Student: How does a small helical binder cover a site that mixes aromatic rings and greasy side chains with charged groups? The target is a bAvd-like domain-containing protein from the Parcubacteria group, possibly just one domain of it.

Target sequence: MKEEKKEAPIYLKFYLLIKELDKMVENFPKHQKYTLGNQTLEMAWDCIDLVIEANNASFYQKKHKISELSDCFDKLKIRLRMSQELGLISTGQFAHIQSEYMSEIGEMIGGWWKWSLDPKNNKKIISYEYI

Starting minibinder, our first baseline: SELQAELARLQRMYKMHSAIKKILQDEKETDGKNADILQKIINLLQAIIDGLETEIKETVAKIKAAQ

The two are predicted to dock like this:
């Protein structure tokens, strides 16, 4: 079932994704580099900030912060798809990003959100299954 | 037992996050470009590790109380 969803913590997946995206955006033509390219990197950085905020949020606010992370992640997905559709990243690069990072991160966000809804978790210090 | 299985899980997670923290600390010292984001992640890792230490201690106490 979900045996493959956690090979690395979400913060590490995002960090490694940012490193790969930075290399790809470096090669964008100048006018897309400073628009779509930088926007994509900023969304990925915002995702890490939201992971940190969600982790630090009180249990009752955690679900709201995880939802903010999910919204930010959706915006990142849109920009990555646009980058592929415009030919700025190859179909192979897009497939690599999806399989190595985006699919697993999406599953971890969803699982973390479901975890945050269960009142039995209100006394736990961390969600070590998803962070 | 269920408590022993949970302790083993917590210890594996503690070991994993500690190893990742060491790797990222070393990378931060050699890669100035990403130092700010690496420090944010290292701080998050420290909070996770501290929480795991607490949960490990509590689980050990529960195991001893059940003996």
């Amino acid at each position: 079932m979900k045996e493959e969803k956690k090979e690395a913590p979400i913060y590490l997946k995002f960090y490694l994704l940012i490193k790969e995206l930075d290399k790809m955006v470096e090669n964008f033509p100048k006018h897309q580099k400073y628009t779509l390219g930088n926007q994509t990197l900023e969304m990925a950085w915002d995702c890490i900030d939201l992971v940190i905020e969600a982790n630090n949020a009180s249990f009752y606010q955690k679900k709201h912060k995880i939802s903010e992370l999910s919204d930010c992640f959706d915006k990142l997905k849109i920009r990555l798809r646009m980058s592929q559709e415009l030919g700025l990243i190859s179909t192979g690069q897009f497939a690599h990003i999806q399989s190595e990072y985006m699919s697993e991160i999406g599953e971890m966000i969803g699982g973390w959100w479901k975890w945050s809804l269960d009142p039995k978790n209100n006394k736990k210090i961390i969600s070590y299954e998803y962070i | 037992s269920e408590l022993q299985a949970e302790l083993a899980r917590l210890q594996r997670m503690y070991k994993m996050h500690s190893a990742i923290k060491k790797i990222l600390q070393d990378e931060k010292e050699t890669d100035g470009k990403n130092a700010d984001i690496l420090q944010k992640i290292i701080n998050l890792l420290q909070a996770i590790i501290d929480g795991l230490e607490t949960e490990i201690k509590e689980t050990v106490a529960k195991i001893k109380a059940a003996q």

Tutor: It has to bury nonpolar surface while leaving polar groups with partners or water. All structures and binding effects here are computed, not measured.

Student: Binder Gly51, in helix 2, grazes target Ile125. What's the likely effect of G51I?

Tutor: Likely a loss in binding. No reliable bound arrangement emerges, so the cause is uncertain, though a branched side chain may not fit here.

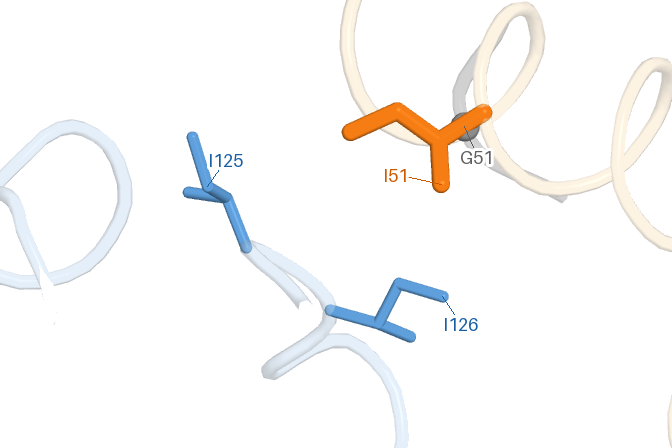
G51I near target Ile125 and Ile126, with the old side chain gray, the new one orange and target residues blue. Dashes in these pictures mark polar contacts in a single prediction; the text counts only contacts that most of the models share.

Student: Binder Met16, in helix 1, rests on target Pro9. Is the M16F variant expected to keep, gain or lose binding?

Tutor: Likely to lose binding. Its placement is uncertain, but perhaps a rigid ring adapts to this target loop less easily than flexible methionine.

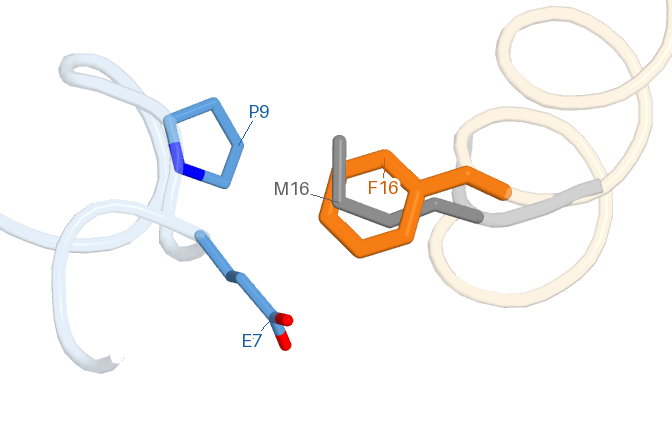
M16F beside target Glu7 and Pro9.

Student: Binder His17 lies against target Pro9 and Tyr11 and hydrogen-bonds to that tyrosine. Is the H17V variant a weaker or stronger partner?

Tutor: Much weaker, the prediction suggests, with no dependable structure to inspect. Valine's side chain cannot hydrogen-bond, which may be part of the cost.

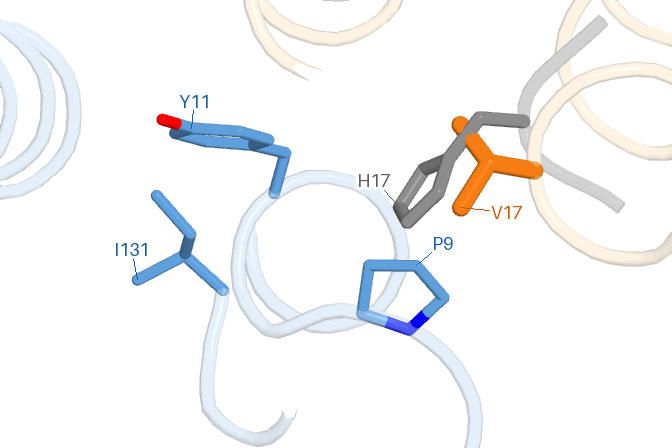
H17V with target Pro9, Tyr11 and Ile131.

Student: Binder Met13 leans on target Tyr128. What's the likely effect of M13V?

Tutor: Likely no real change in binding, so methionine stays. Valine only brushes the tyrosine, suggesting that this contact contributes little.

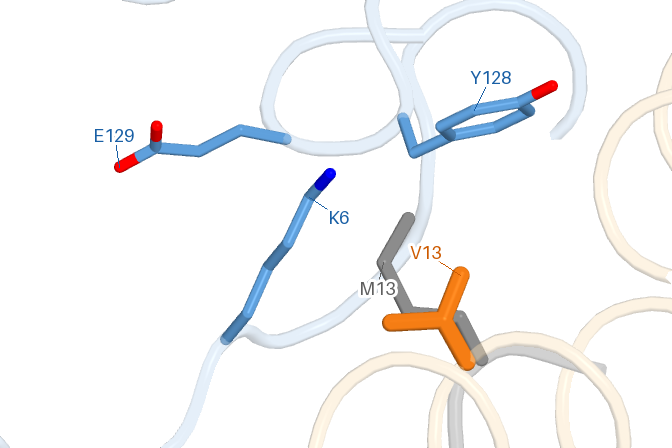
M13V near target Lys6, Tyr128 and Glu129.

Student: Binder Leu45, in helix 2, contacts target Tyr11. Should L45A keep, gain or lose binding?

Tutor: It is likely to gain binding, and L45A enters the baseline. Alanine still touches the ring, so leucine may supply more bulk than the space comfortably holds. Alanine also suits a helix.

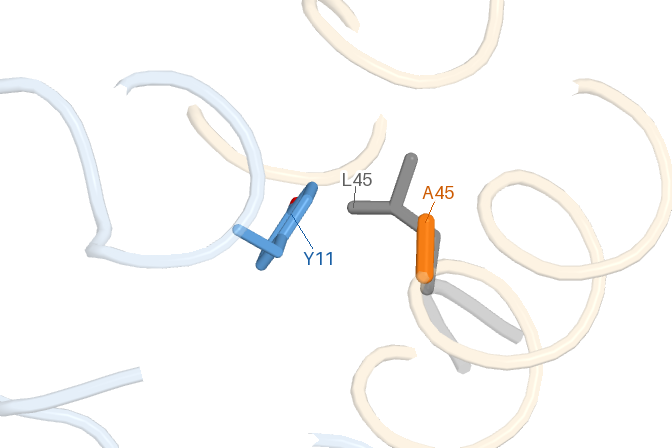
L45A beside target Tyr11.

Student: Binder Leu38 sits against target Tyr15. Does adding L38Y make a weaker or stronger partner?

Tutor: Weaker, by prediction. The new ring still meets target Tyr15, and binder Ile41 picks up target Trp45, so the contacts don't explain the loss.

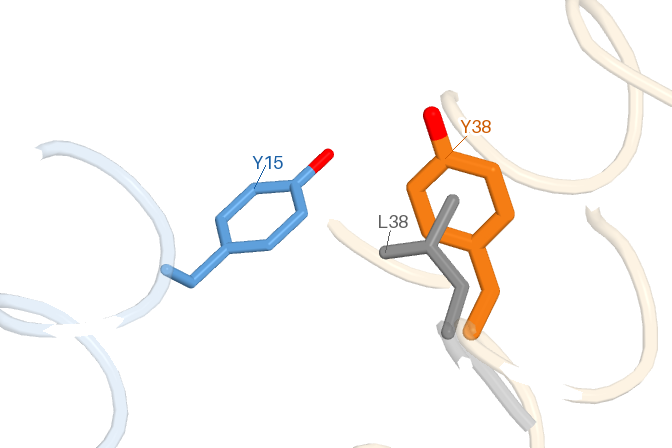
L38Y beside target Tyr15.

Student: Binder Leu24 also touches target Tyr15, while binder Lys40 forms a salt bridge with target Asp49. What's the likely effect of L24Y with K40H?

Tutor: Likely a large loss in binding, with no trustworthy placement. Tyrosine could crowd the interface, and mostly neutral histidine is a poor substitute for lysine's charge, but neither change can be blamed individually.

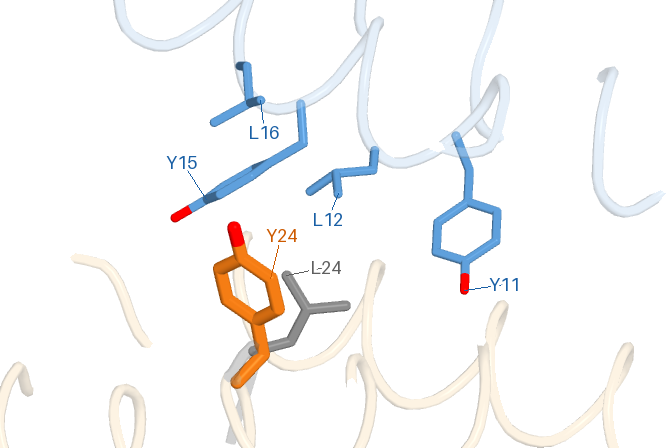
L24Y among target Tyr11, Leu12, Tyr15 and Leu16.

Student: Back at binder His17, with its packing against target Pro9 and hydrogen bond to target Tyr11, is H17S expected to keep, gain or lose binding?

Tutor: Likely to lose a great deal. Serine scarcely reaches the tyrosine, so a polar group without histidine's reach seems insufficient.

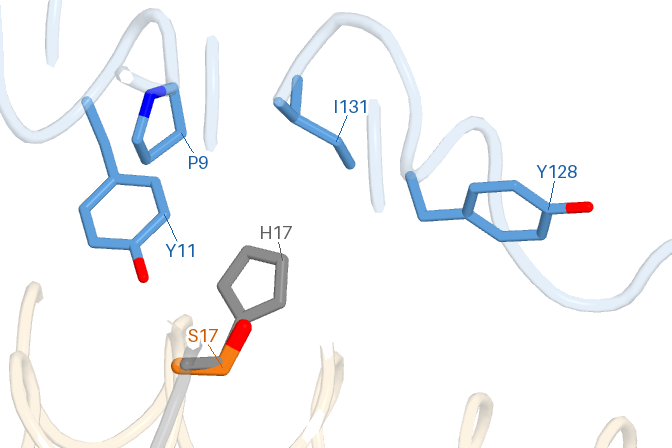
H17S with target Pro9, Tyr11, Tyr128 and Ile131.

Student: H17Y puts a larger polar ring where that histidine meets target Pro9 and Tyr11. Weaker or stronger?

Tutor: Far weaker in the prediction, and its position on the target is unresolved. Since valine, serine and tyrosine all fare badly, the site probably needs histidine's particular size and hydrogen-bonding geometry.

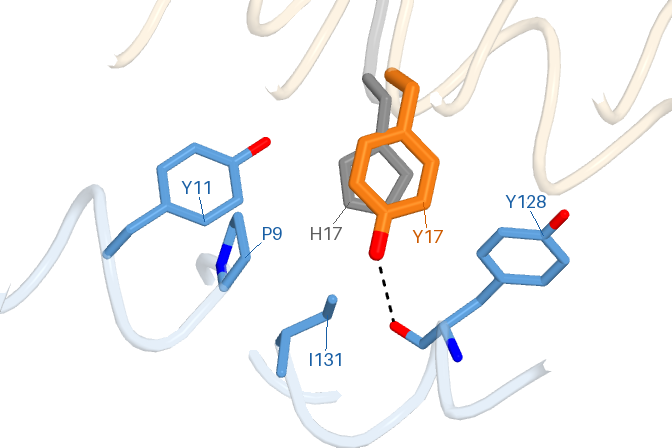
H17Y with target Pro9, Tyr11, Tyr128 and Ile131.

Student: What's the likely effect of M16Y, replacing the binder methionine on target Pro9?

Tutor: Likely a loss in binding. Tyrosine touches target Lys6 and Pro9 and hydrogen-bonds to the backbone of target Glu7 and Ala8. Those bonds may merely replace bonds to water, and, as with phenylalanine, a stiff ring may fit poorly.

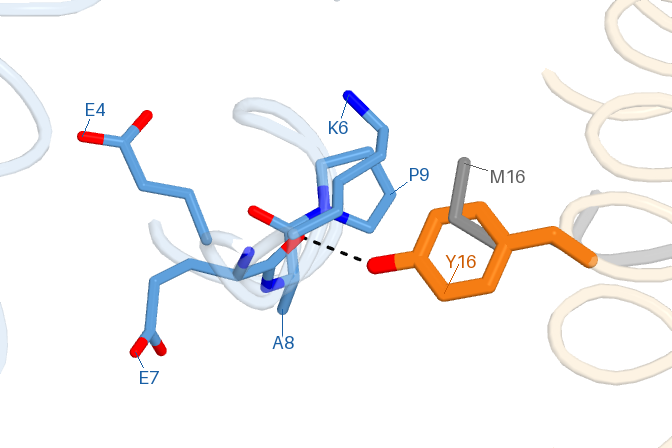
M16Y alongside target Glu4, Lys6, Glu7, Ala8 and Pro9.

Student: Binder Leu44 nestles among target Tyr11, Ile52 and Asn55. Should L44A keep, gain or lose binding?

Tutor: It is likely to lose binding heavily. Alanine retains only target Ile52 and probably leaves a hollow. Contacts gained elsewhere, with target Ile125 and Ile126, apparently fail to compensate.

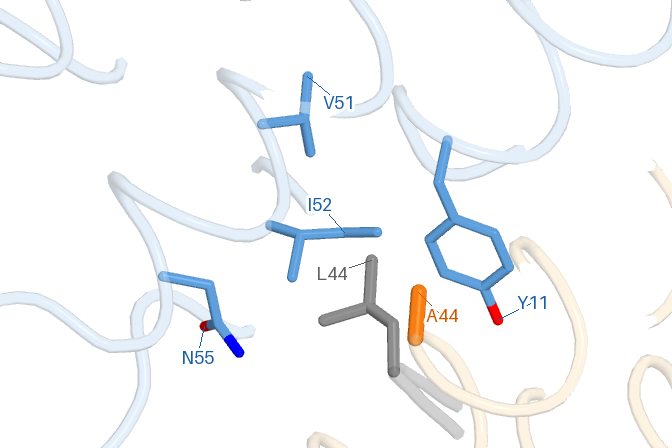
L44A among target Tyr11, Val51, Ile52 and Asn55.

Student: Binder Glu27 lies on target Tyr15 and forms a salt bridge with target Lys19. Is the E27L variant a weaker or stronger partner?

Tutor: Weaker, as modelled. Leucine hardly meets the tyrosine and cannot pair with the lysine. That plausibly outweighs a new hydrogen bond from binder Glu55 to the backbone of target Ile125.

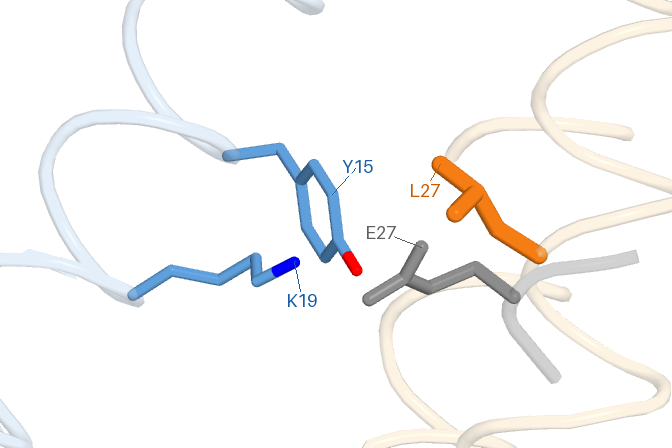
E27L near target Tyr15 and Lys19.

Student: Binder Ile41 touches target Tyr11, Tyr15 and Ile48, and binder Leu44 touches target Tyr11, Ile52 and Asn55. What's the likely effect of I41T with L44I?

Tutor: Likely a loss in binding. Threonine keeps the tyrosines but drops target Ile48, which the new isoleucine picks up in place of target Asn55. The binder shifts, gaining target Ile18, Ile125 and Ile126 contacts while its Leu52 leaves target Tyr128. Poorer nonpolar fit is plausible, though the changes cannot be separated.

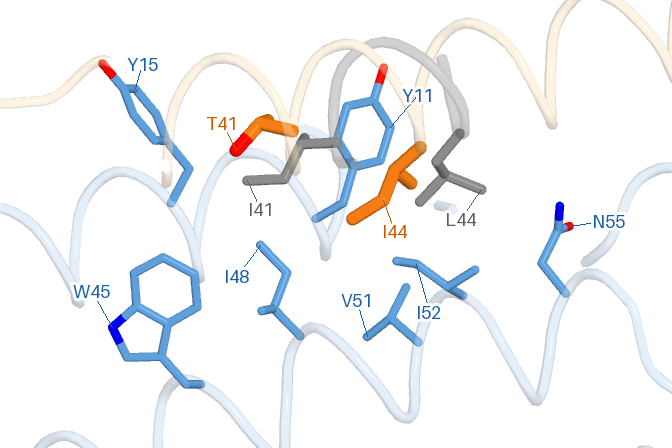
I41T and L44I with target Tyr11, Tyr15, Trp45, Ile48, Val51, Ile52 and Asn55.

Student: Binder Asn34, in the loop, skims target Trp45, and binder Ile37, in helix 2, rests against it. Is N34H with I37R expected to keep, gain or lose binding?

Tutor: Likely to gain a great deal, and both join L45A in the baseline. Histidine and arginine each lie against the tryptophan, and arginine forms a salt bridge with target Glu42. Flat side-chain groups and a complementary charge probably suit this aromatic, acidic patch, but the credit belongs to the pair.

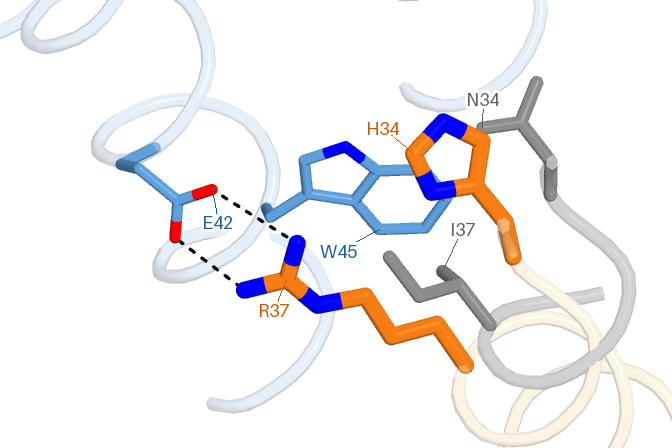
N34H and I37R beside target Glu42 and Trp45.

Student: Binder Glu55 contacts target Tyr128. Does E55D make a weaker or stronger partner?

Tutor: Apparently neither, in the prediction, so glutamate stays. The shorter aspartate keeps the charge and hydrogen-bonds to the tyrosine, perhaps an even trade for the packing.

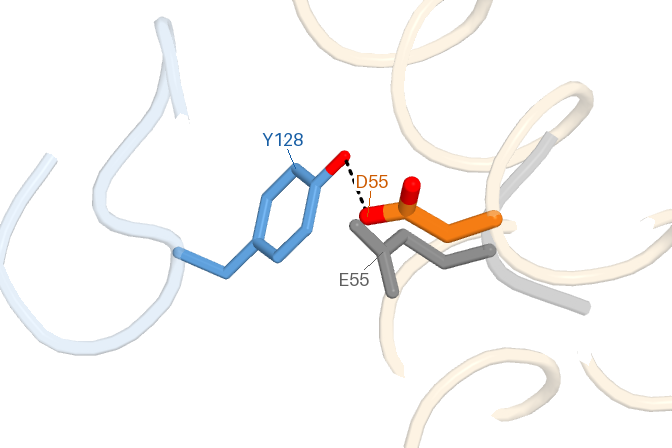
E55D beside target Tyr128.

Student: Binder Leu52 also leans on target Tyr128. What's the likely effect of L52W?

Tutor: Likely no real change in binding, and leucine stays. Tryptophan meets target Ile126 instead, while binder Thr54 and Glu55 gain contacts on that loop and binder Met13 and Ile48 lose theirs. The bulk seems to redistribute packing without improving it.

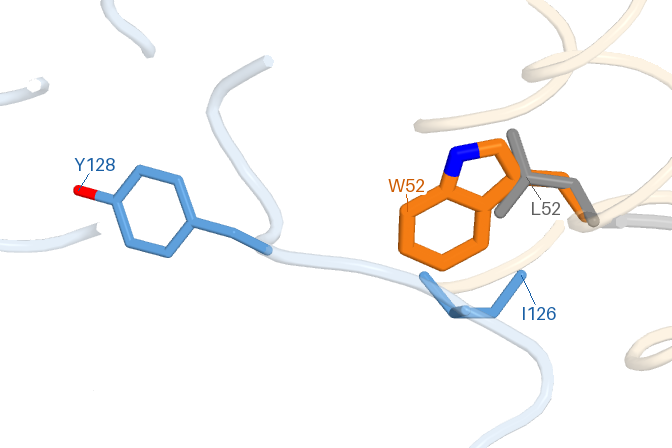
L52W near target Ile126 and Tyr128.

Student: Binder Ile20, in helix 1, fits against target Pro9, Tyr11 and Leu12. Should I20A keep, gain or lose binding?

Tutor: It is likely to gain binding, and I20A is carried forward. Alanine keeps those neighbours. Binder His17 adds a hydrogen bond to the backbone of target Tyr128, and binder Ile23 and Leu24 reach target Leu12 and Tyr11, respectively. The smaller side chain may let the helix settle closer.

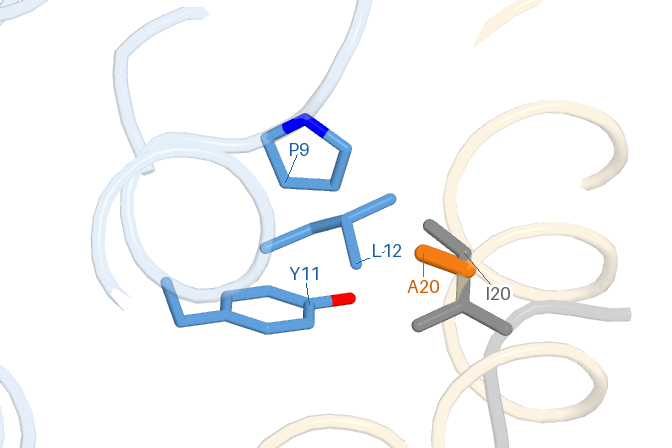
I20A with target Pro9, Tyr11 and Leu12.

Student: Which design ranks highest overall?

Tutor: The one combining I20A, N34H, I37R and L45A, which is predicted to bind far better than the start.

Its sequence: SELQAELARLQRMYKMHSAAKKILQDEKETDGKHADRLQKIINLAQAIIDGLETEIKETVAKIKAAQ

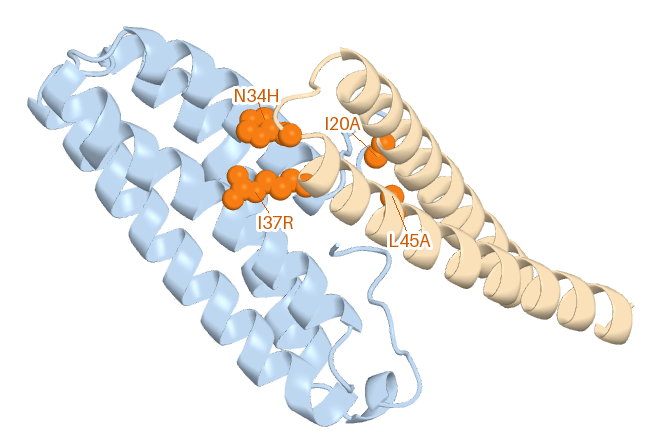
The final complex, with the target pale blue, the binder pale orange and side chains that differ from the start as orange spheres.

Student: What does this target want from a binder?

Tutor: The predictions favor a close fit around target Tyr11: histidine at binder position 17 for packing and hydrogen bonds, leucine at 44 to fill space, and small alanines at 20 and 45. Nonpolar binder Leu24, Leu38 and Ile41 continue that surface toward target Tyr15, although only Leu38 is varied alone. Among charged groups, they favor binder Glu27 facing target Lys19, and the binder's His34 and Arg37 together on target Trp45, with the arginine reaching target Glu42.

They disfavor replacing binder His17, trimming binder Leu44 or swapping binder Glu27 for leucine, as well as aromatic rings at binder positions 16 and 38 and isoleucine at 51. Binder positions 13, 52 and 55, near target Tyr128, tolerate the changes tried. Across this site, the predictions reward matching the available space and charge more than simply adding contacts.